# Tuning a minibinder against an E3 ubiquitin protein ligase

The target is an E3 ubiquitin protein ligase from Pentapetalae, possibly a single domain of it.

Target sequence: MNMKAESLDTARNAIDNAGSTIEELELQLQKCVITKNELEIKMEEAVQDSGSKDIKEEFHVMASALSKEMGMMEAQLNRWKETAHEAISLREEAQSLKVRLSEKVLFHCYWLTPQPPPISYHKVRC

Starting binder, the initial template: SEEERRRLIERLSERRARADPEEAREIGKILAILYLGAARSVPDPDSVEAVSYRVRALRLMIASGSAPLINLGGKDPEEALREAEELERRLRRA

This is the structural model for those sequences.
Amino acid sequence: MNMKAESLDTARNAIDNAGSTIEELELQLQKCVITKNELEIKMEEAVQDSGSKDIKEEFHVMASALSKEMGMMEAQLNRWKETAHEAISLREEAQSLKVRLSEKVLFHCYWLTPQPPPISYHKVRC
Amino acid sequence: SEEERRRLIERLSERRARADPEEAREIGKILAILYLGAARSVPDPDSVEAVSYRVRALRLMIASGSAPLINLGGKDPEEALREAEELERRLRRA
């Protein structure tokens, strides 16, 4: 019960952090795809012009590096999306529990008032 | 791996230094992506190490004339770089 307030704060912080990270990763991934596509076009042109093994190897090294970074970005993006989903679910669970506790407290206070409850007979196997 | 990325950064930096202007710009775009990857691998994104990697990436994006790979919030890229460099200096003194 006392963990609900901490859980809500933790979930909100996690959602905020994940959202910022997801947005940045999506931007970087998009630009990485564009850069790799441009590089592949330039590689095809350079091979036609020169045929040099050194030039071809250099383009291959760069394209390989971009592919590896894209893979790592995609894995991180998936992990952060999972983290956001878990945090949203936790926040919803904590809020639902908070509402239910508030309803039980209001019910308890109603029965503990100095006045008798007007409807004591339709409860209530509590 | 982290070590593979670092070695590749070193290799490409040396190549960029020898390249003609157009090739240097293309290598610079790739280096900026690698430095951002390095920054993401640092556990504390607010550490001087992570900030330093982002500074290097931004500097390369500006030098290469490429669109920023990070959200600048509408700031001029040179202003964003100046602010990032100031942050890096402040963190190194702390």
């Amino acid at each position: 019960m006392n963990m609900k307030a901490e859980s809500l704060d933790t979930a909100r912080n996690a959602i905020d952090n994940a959202g910022s990270t997801i947005e940045e990763l999506e931007l970087q991934l998009q630009k990485c795809v564009i850069t790799k596509n441009e590089l592949e076009i330039k590689m095809e042109e350079a091979v036609q012009d020169s045929g040099s093994k050194d030039i071809k190897e250099e383009f291959h090294v760069m394209a390989s590096a971009l592919s590896k970074e894209m893979g790592m970005m995609e894995a991180q993006l998936n992990r952060w999306k999972e983290t956001a989903h878990e945090a949203i679910s936790l926040r919803e669970e904590a809020q639902s529990l908070k509402v239910r506790l508030s309803e039980k407290v209001l019910f308890h206070c109603y029965w503990l008032t100095p006045q008798p409850p007007p409807i004591s007979y339709h409860k209530v196997r509590c | 791996s982290e070590e593979e990325r670092r070695r590749l950064i070193e290799r490409l930096s040396e190549r960029r230094a020898r390249a003609d202007p157009e090739e240097a710009r293309e290598i610079g775009k790739i280096l900026a992506i690698l430095y951002l990857g390095a920054a993401r691998s640092v556990p504390d994104p607010d550490s001087v190490e992570a900030v330093s990697y982002r500074v290097r990436a931004l500097r390369l994006m500006i030098a290469s004339g490429s669109a920023p790979l990070i959200n600048l919030g509408g700031k001029d890229p040179e202003e964003a770089l100046r602010e990032a460099e100031e942050l890096e200096r402040r963190l190194r003194r702390a």

All structures and effects on binding here are computed predictions, not laboratory measurements.

## The binder's first two helices

Design 1. Is R11N with I30A harmful or helpful?

Result: Very harmful, by prediction, with no reliable placement of the binder. In the template, Arg11 on helix 1 rests against target Val61, and Ile30 on helix 2 nestles among target Leu39, Met62 and Leu66. Alanine probably covers too little of that hydrophobic patch, though either change could contribute.

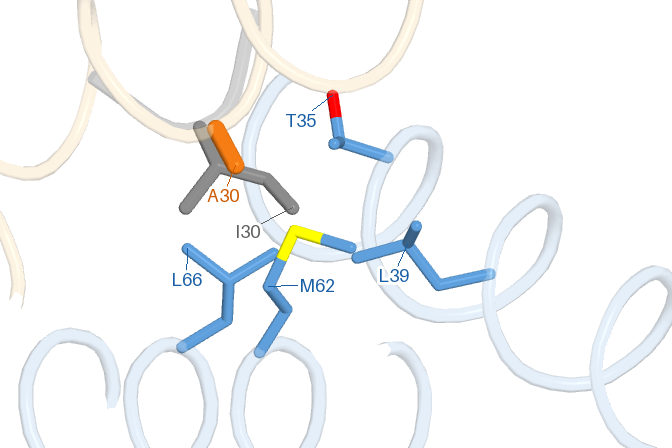
I30A beside target Leu39, Met62 and Leu66, with the old side chain gray, the new one orange and target residues blue. Throughout, dashed lines are the polar contacts of just the one model drawn; the text goes by what most predictions agree on, which may be fewer bonds.

Design 2. If R11K and L34V were the only differences from the template, would binding remain the same?

Result: No, predicted binding falls sharply, leaving no trustworthy complex. Binder Arg11 originally meets target Val61, while Leu34 on helix 2 lies against target Glu69. Valine is shorter and less suited to helices than leucine, which may matter here.

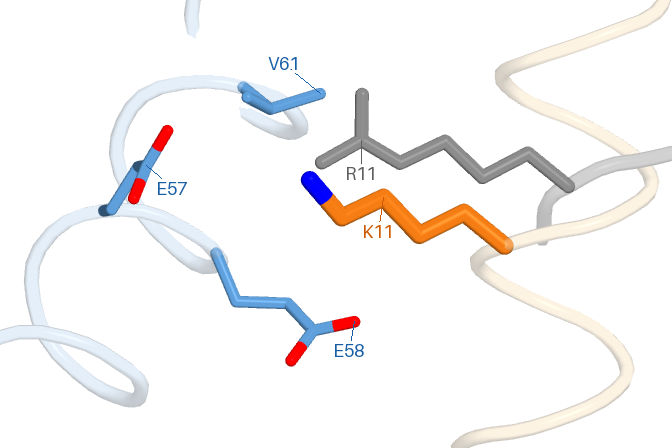
R11K near target Glu57, Glu58 and Val61.

Design 3. Is binding lower or higher after I30A and I70D?

Result: Lower, in the prediction, and the binder's position becomes uncertain. Alanine again trims the side chain facing target Leu39, Met62 and Leu66. Ile70, in a binder loop, only grazes target Glu24, Leu27 and Gln28, but aspartate there could repel Glu24.

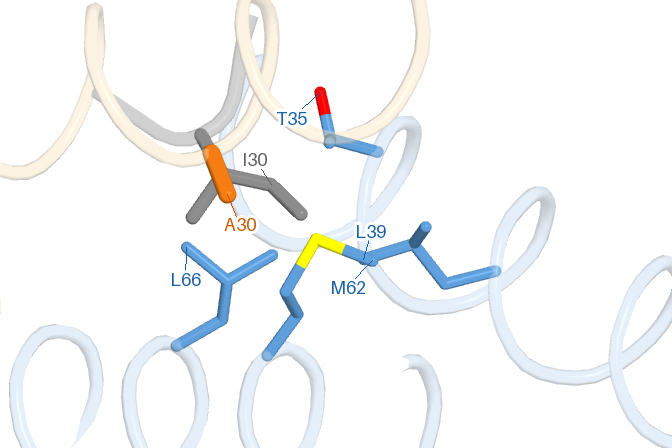
I30A among target Thr35, Leu39, Met62 and Leu66.

Design 4. Do I30V and L36F leave the target bound more firmly?

Result: Yes, more firmly as modelled, and this design becomes the template. On helix 2, Val30 keeps target Met62 and Leu66 but loses Leu39, and Phe36 merely brushes target Gln28, where leucine rested. Elsewhere, binder Arg15 gains a salt bridge to target Asp54, and binder Ile27 reaches target Met62. A small repositioning may explain the gain, since the changed residues' own contacts do not.

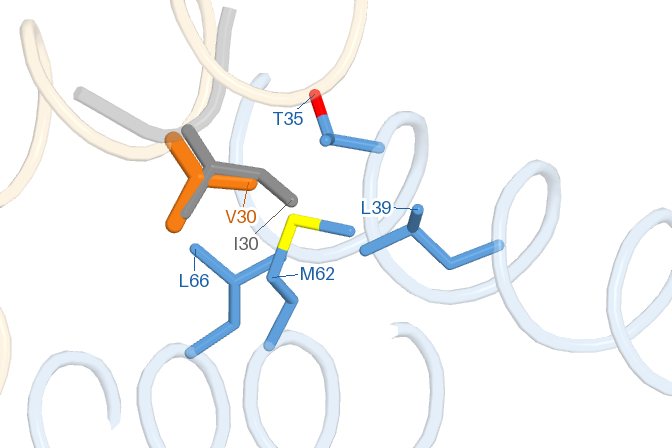
I30V facing target Leu39, Met62 and Leu66.

## Helix 2 and the loop

Design 5. Is binding impaired by R40K with L69H?

Result: Yes, predicted binding is severely impaired, and no dependable arrangement emerges. The template's Arg40, on helix 2, lies against target Leu25 and Met73 and hydrogen-bonds to Gln28 and Gln76. Lysine, lacking arginine's branched tip, may not sustain both bonds. In the loop, histidine also replaces a leucine that leans on target Lys31.

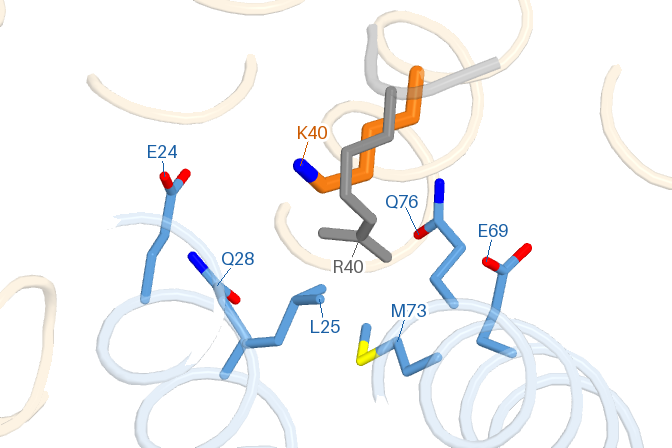
R40K amid target Leu25, Gln28, Met73 and Gln76.

Design 6. Does G37R with L69T help or harm?

Result: It is expected to harm greatly, and the new contacts cannot be trusted. Gly37 on helix 2 just skims target Glu69, so there may be no room for arginine despite its complementary charge. Threonine in the loop also offers target Lys31 less nonpolar surface than leucine does.

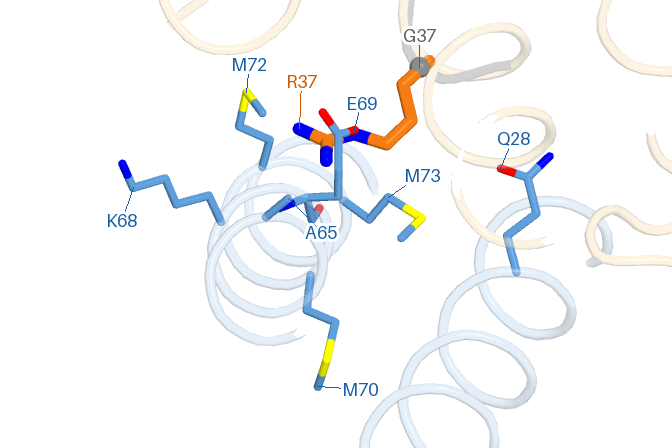
G37R overlaid on the template's pose, near target Glu69, Met72 and Met73.

Design 7. With only V30A and R40L changed, would binding stay the same?

Result: No, computed binding drops steeply, without a credible docking. Two helix 2 contacts are altered together: alanine offers target Met62 and Leu66 less surface, and leucine cannot reproduce arginine's hydrogen bonds to target Gln28 and Gln76.

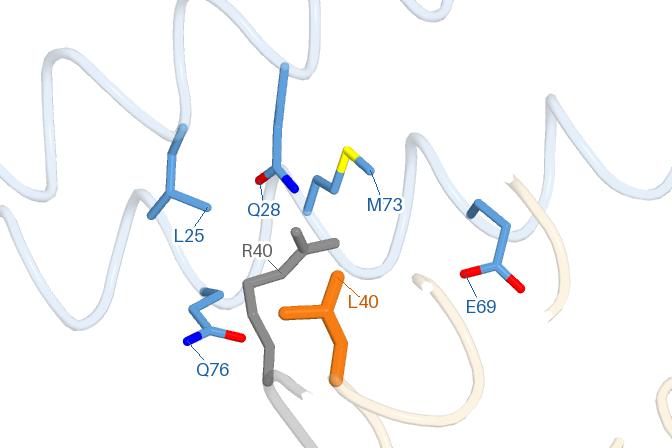
R40L beside target Leu25, Gln28, Met73 and Gln76.

## Charged contacts and central packing

Design 8. Is binding lower or higher after R5Y and R11V?

Result: Much lower, as predicted, with the complex unresolved. On the template's helix 1, Arg5 forms a salt bridge with target Glu69, and Arg11 pairs with target Glu57 and Glu58 while touching Val61. Removing two positive charges probably weakens attraction to this acidic surface.

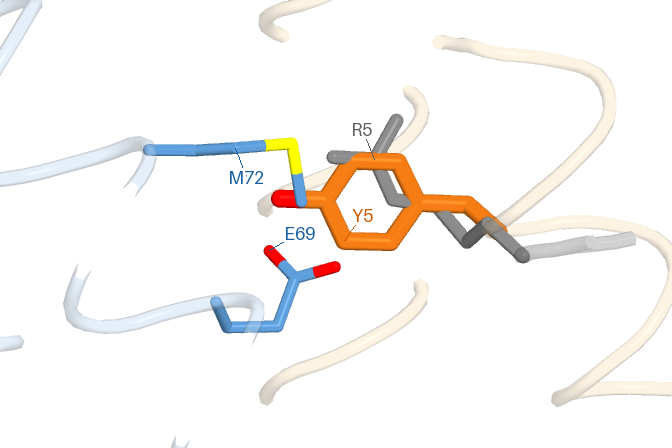
R5Y overlaid on the template's pose, near target Glu69 and Met72.

Design 9. Do I33Y and A67W give a firmer hold on the target?

Result: No, the predicted hold is far weaker and its geometry uncertain. Ile33 on helix 2 fits among target Cys32, Leu66 and Glu69, where tyrosine may be too bulky. Tryptophan also adds bulk to the loop, where alanine only brushes target Lys31.

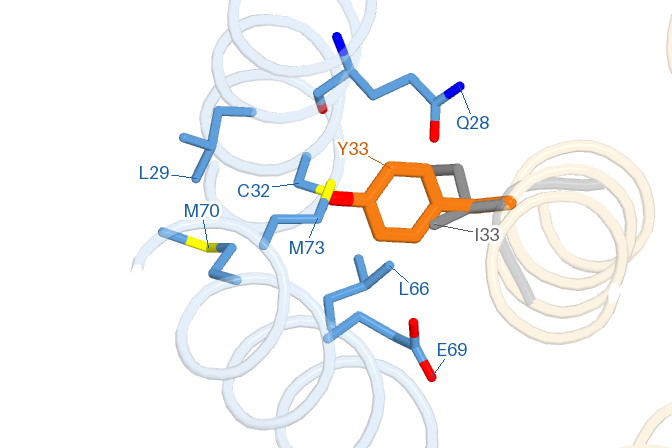
I33Y overlaid on the template's pose, among target Cys32, Leu66 and Glu69.

Design 10. Is binding impaired by S66E with L69Y?

Result: Not at all; predicted binding is enhanced, and both loop changes join the template. Ser66 has no lasting contact, whereas Glu66 forms a salt bridge with target Lys31. Tyr69 keeps leucine's contact with Lys31 and extends to target Gln28. Binder Ile70 also settles against Gln28, although binder Ile33 leaves target Glu69. Charge pairing and broader packing may both help.

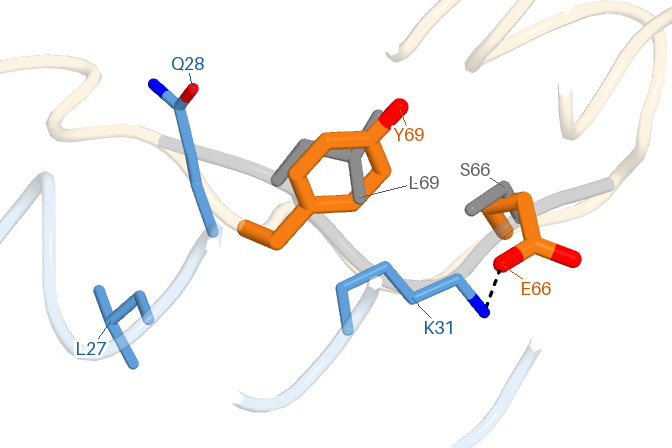
S66E and L69Y beside target Leu27, Gln28 and Lys31.

## Along the helical face

Design 11. Is F36L with G37D harmful or helpful?

Result: Very harmful, the prediction suggests, with no convincing fit. On the template's helix 2, Phe36 grazes target Gln28 and Gly37 grazes target Glu69. The starting binder accommodates Leu36, so suspicion falls on Asp37, which adds bulk and negative charge near that glutamate.

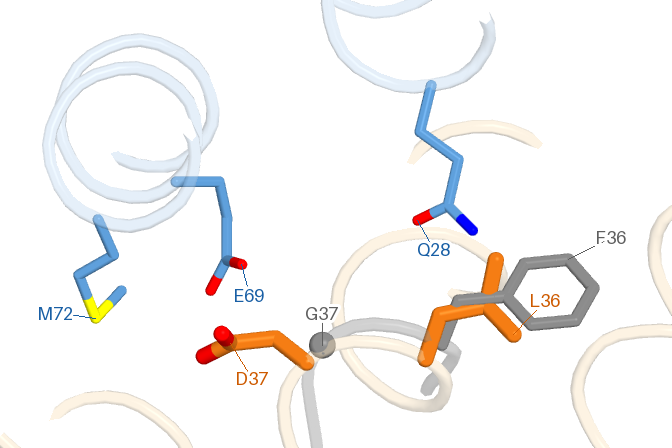
F36L and G37D overlaid on the template's pose, near target Gln28, Glu69 and Met72.

Design 12. If only L8N and R11K differed from the template, would binding remain the same?

Result: Yes, predicted binding is about the same, and the template is kept. On helix 1, Asn8 retains leucine's contact with target Ala65, while Lys11 loses arginine's contacts with target Glu58 and Val61. Binder Leu12 picks up Val61, perhaps compensating. This tolerance points toward L34V as the problem in design 2, although the templates differ.

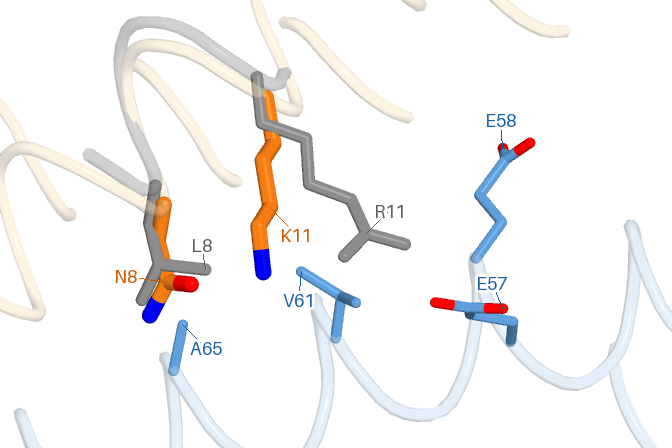
L8N and R11K facing target Glu58, Val61 and Ala65.

Design 13. Is binding lower or higher after L12Y and R40G?

Result: Far lower, as computed, with no clear bound position. Glycine removes the side chain linking helix 2 to target Leu25, Gln28, Glu69, Met73 and Gln76, and may loosen the helix. On helix 1, tyrosine could crowd target Met62, where leucine fits.

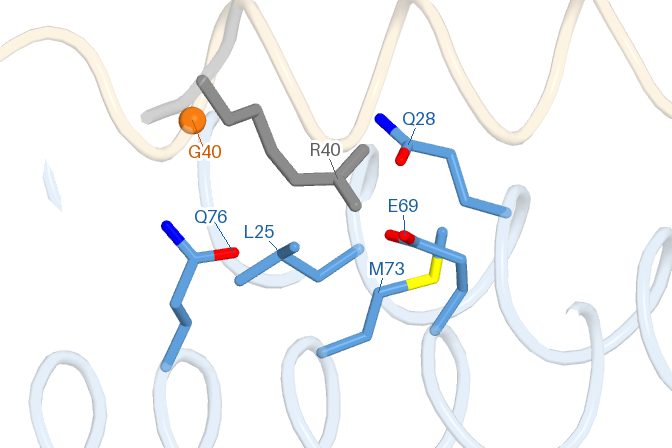
R40G amid target Leu25, Gln28, Glu69, Met73 and Gln76.

Design 14. Is the target held more firmly with L12N and R15W?

Result: No, far less firmly by prediction, and the placement is unreliable. Both changes lie on helix 1. Polar asparagine probably suits target Met62 less than leucine does, and tryptophan cannot replace arginine's salt bridges to target Asp54 and Glu58.

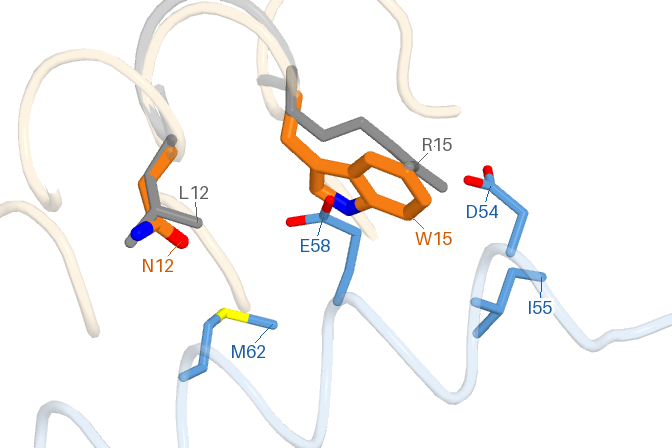
L12N and R15W overlaid on the template's pose, near target Asp54, Glu58 and Met62.

## Around target Gln28 and Lys31

Design 15. Is binding impaired by R40S with Y69L?

Result: Yes, modelled binding is heavily impaired. Binder Ser40 only brushes target Gln76, losing arginine's packing, hydrogen bonds and salt bridge. Binder Leu69 still meets target Lys31, but neither it nor binder Ile70 rests on target Gln28 any longer. Both changes plausibly contribute.

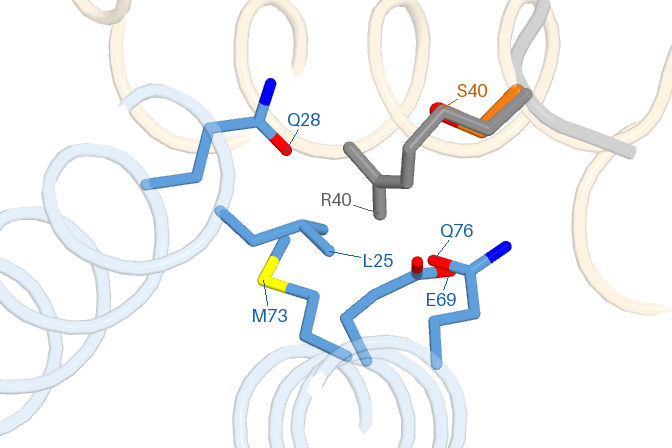
R40S near target Gln28, Glu69 and Gln76.

Design 16. Does K29Y with N71Q help or harm?

Result: It greatly harms predicted binding. On helix 2, Tyr29 trades lysine's salt bridge with target Glu38 for packing against target Lys31 and Thr35. In the loop, Gln71 loses asparagine's backbone hydrogen bond to target Glu24. Binder Arg15 and Arg40 also lose their bridges to target Asp54 and Glu69, respectively, suggesting a wider disturbance.

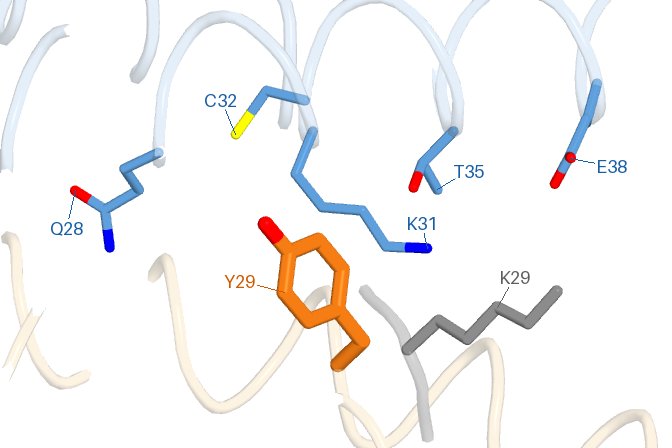
K29Y beside target Lys31, Thr35 and Glu38.

## The whole interface

Design 10 is the best overall. It carries I30V, L36F, S66E and L69Y, and is predicted to bind far better than the starting binder.

Final sequence: SEEERRRLIERLSERRARADPEEAREIGKVLAILYFGAARSVPDPDSVEAVSYRVRALRLMIASGEAPYINLGGKDPEEALREAEELERRLRRA

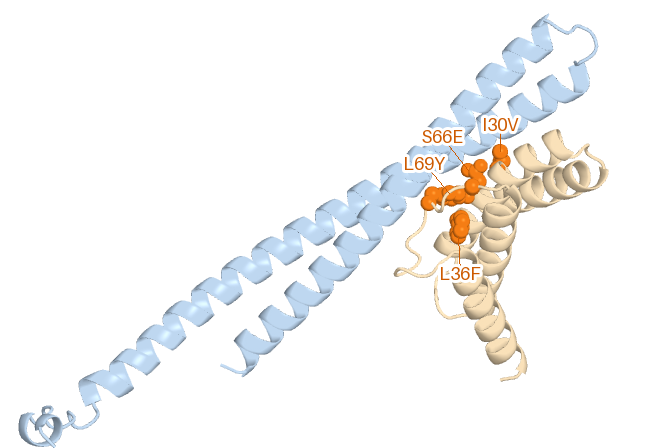
The final complex, with the target pale blue, the binder pale orange and the changed side chains as orange spheres.

The predictions favor a hydrophobic center of moderate size: binder Leu12, Ile27, Val30 and Ile33 covering target Met62, Leu66 and Cys32, with Leu34 alongside. Around it they favor complementary charges, with binder Arg5, Arg15 and Lys29 facing acidic residues and Glu66 facing target Lys31. Binder Arg40 appears especially valuable for combining packing, hydrogen bonds and charge. In the loop, the preferred combination has Tyr69 and Ile70 against target Gln28, and Asn71 at target Glu24. Binder positions 8 and 11 allow some variation.

The predictions disfavor replacing binder Arg40, shrinking position 30 to alanine, putting tyrosine at 12 or 33, and adding a charged side chain at 37. Because every design pairs two changes, these single-position preferences remain inferences.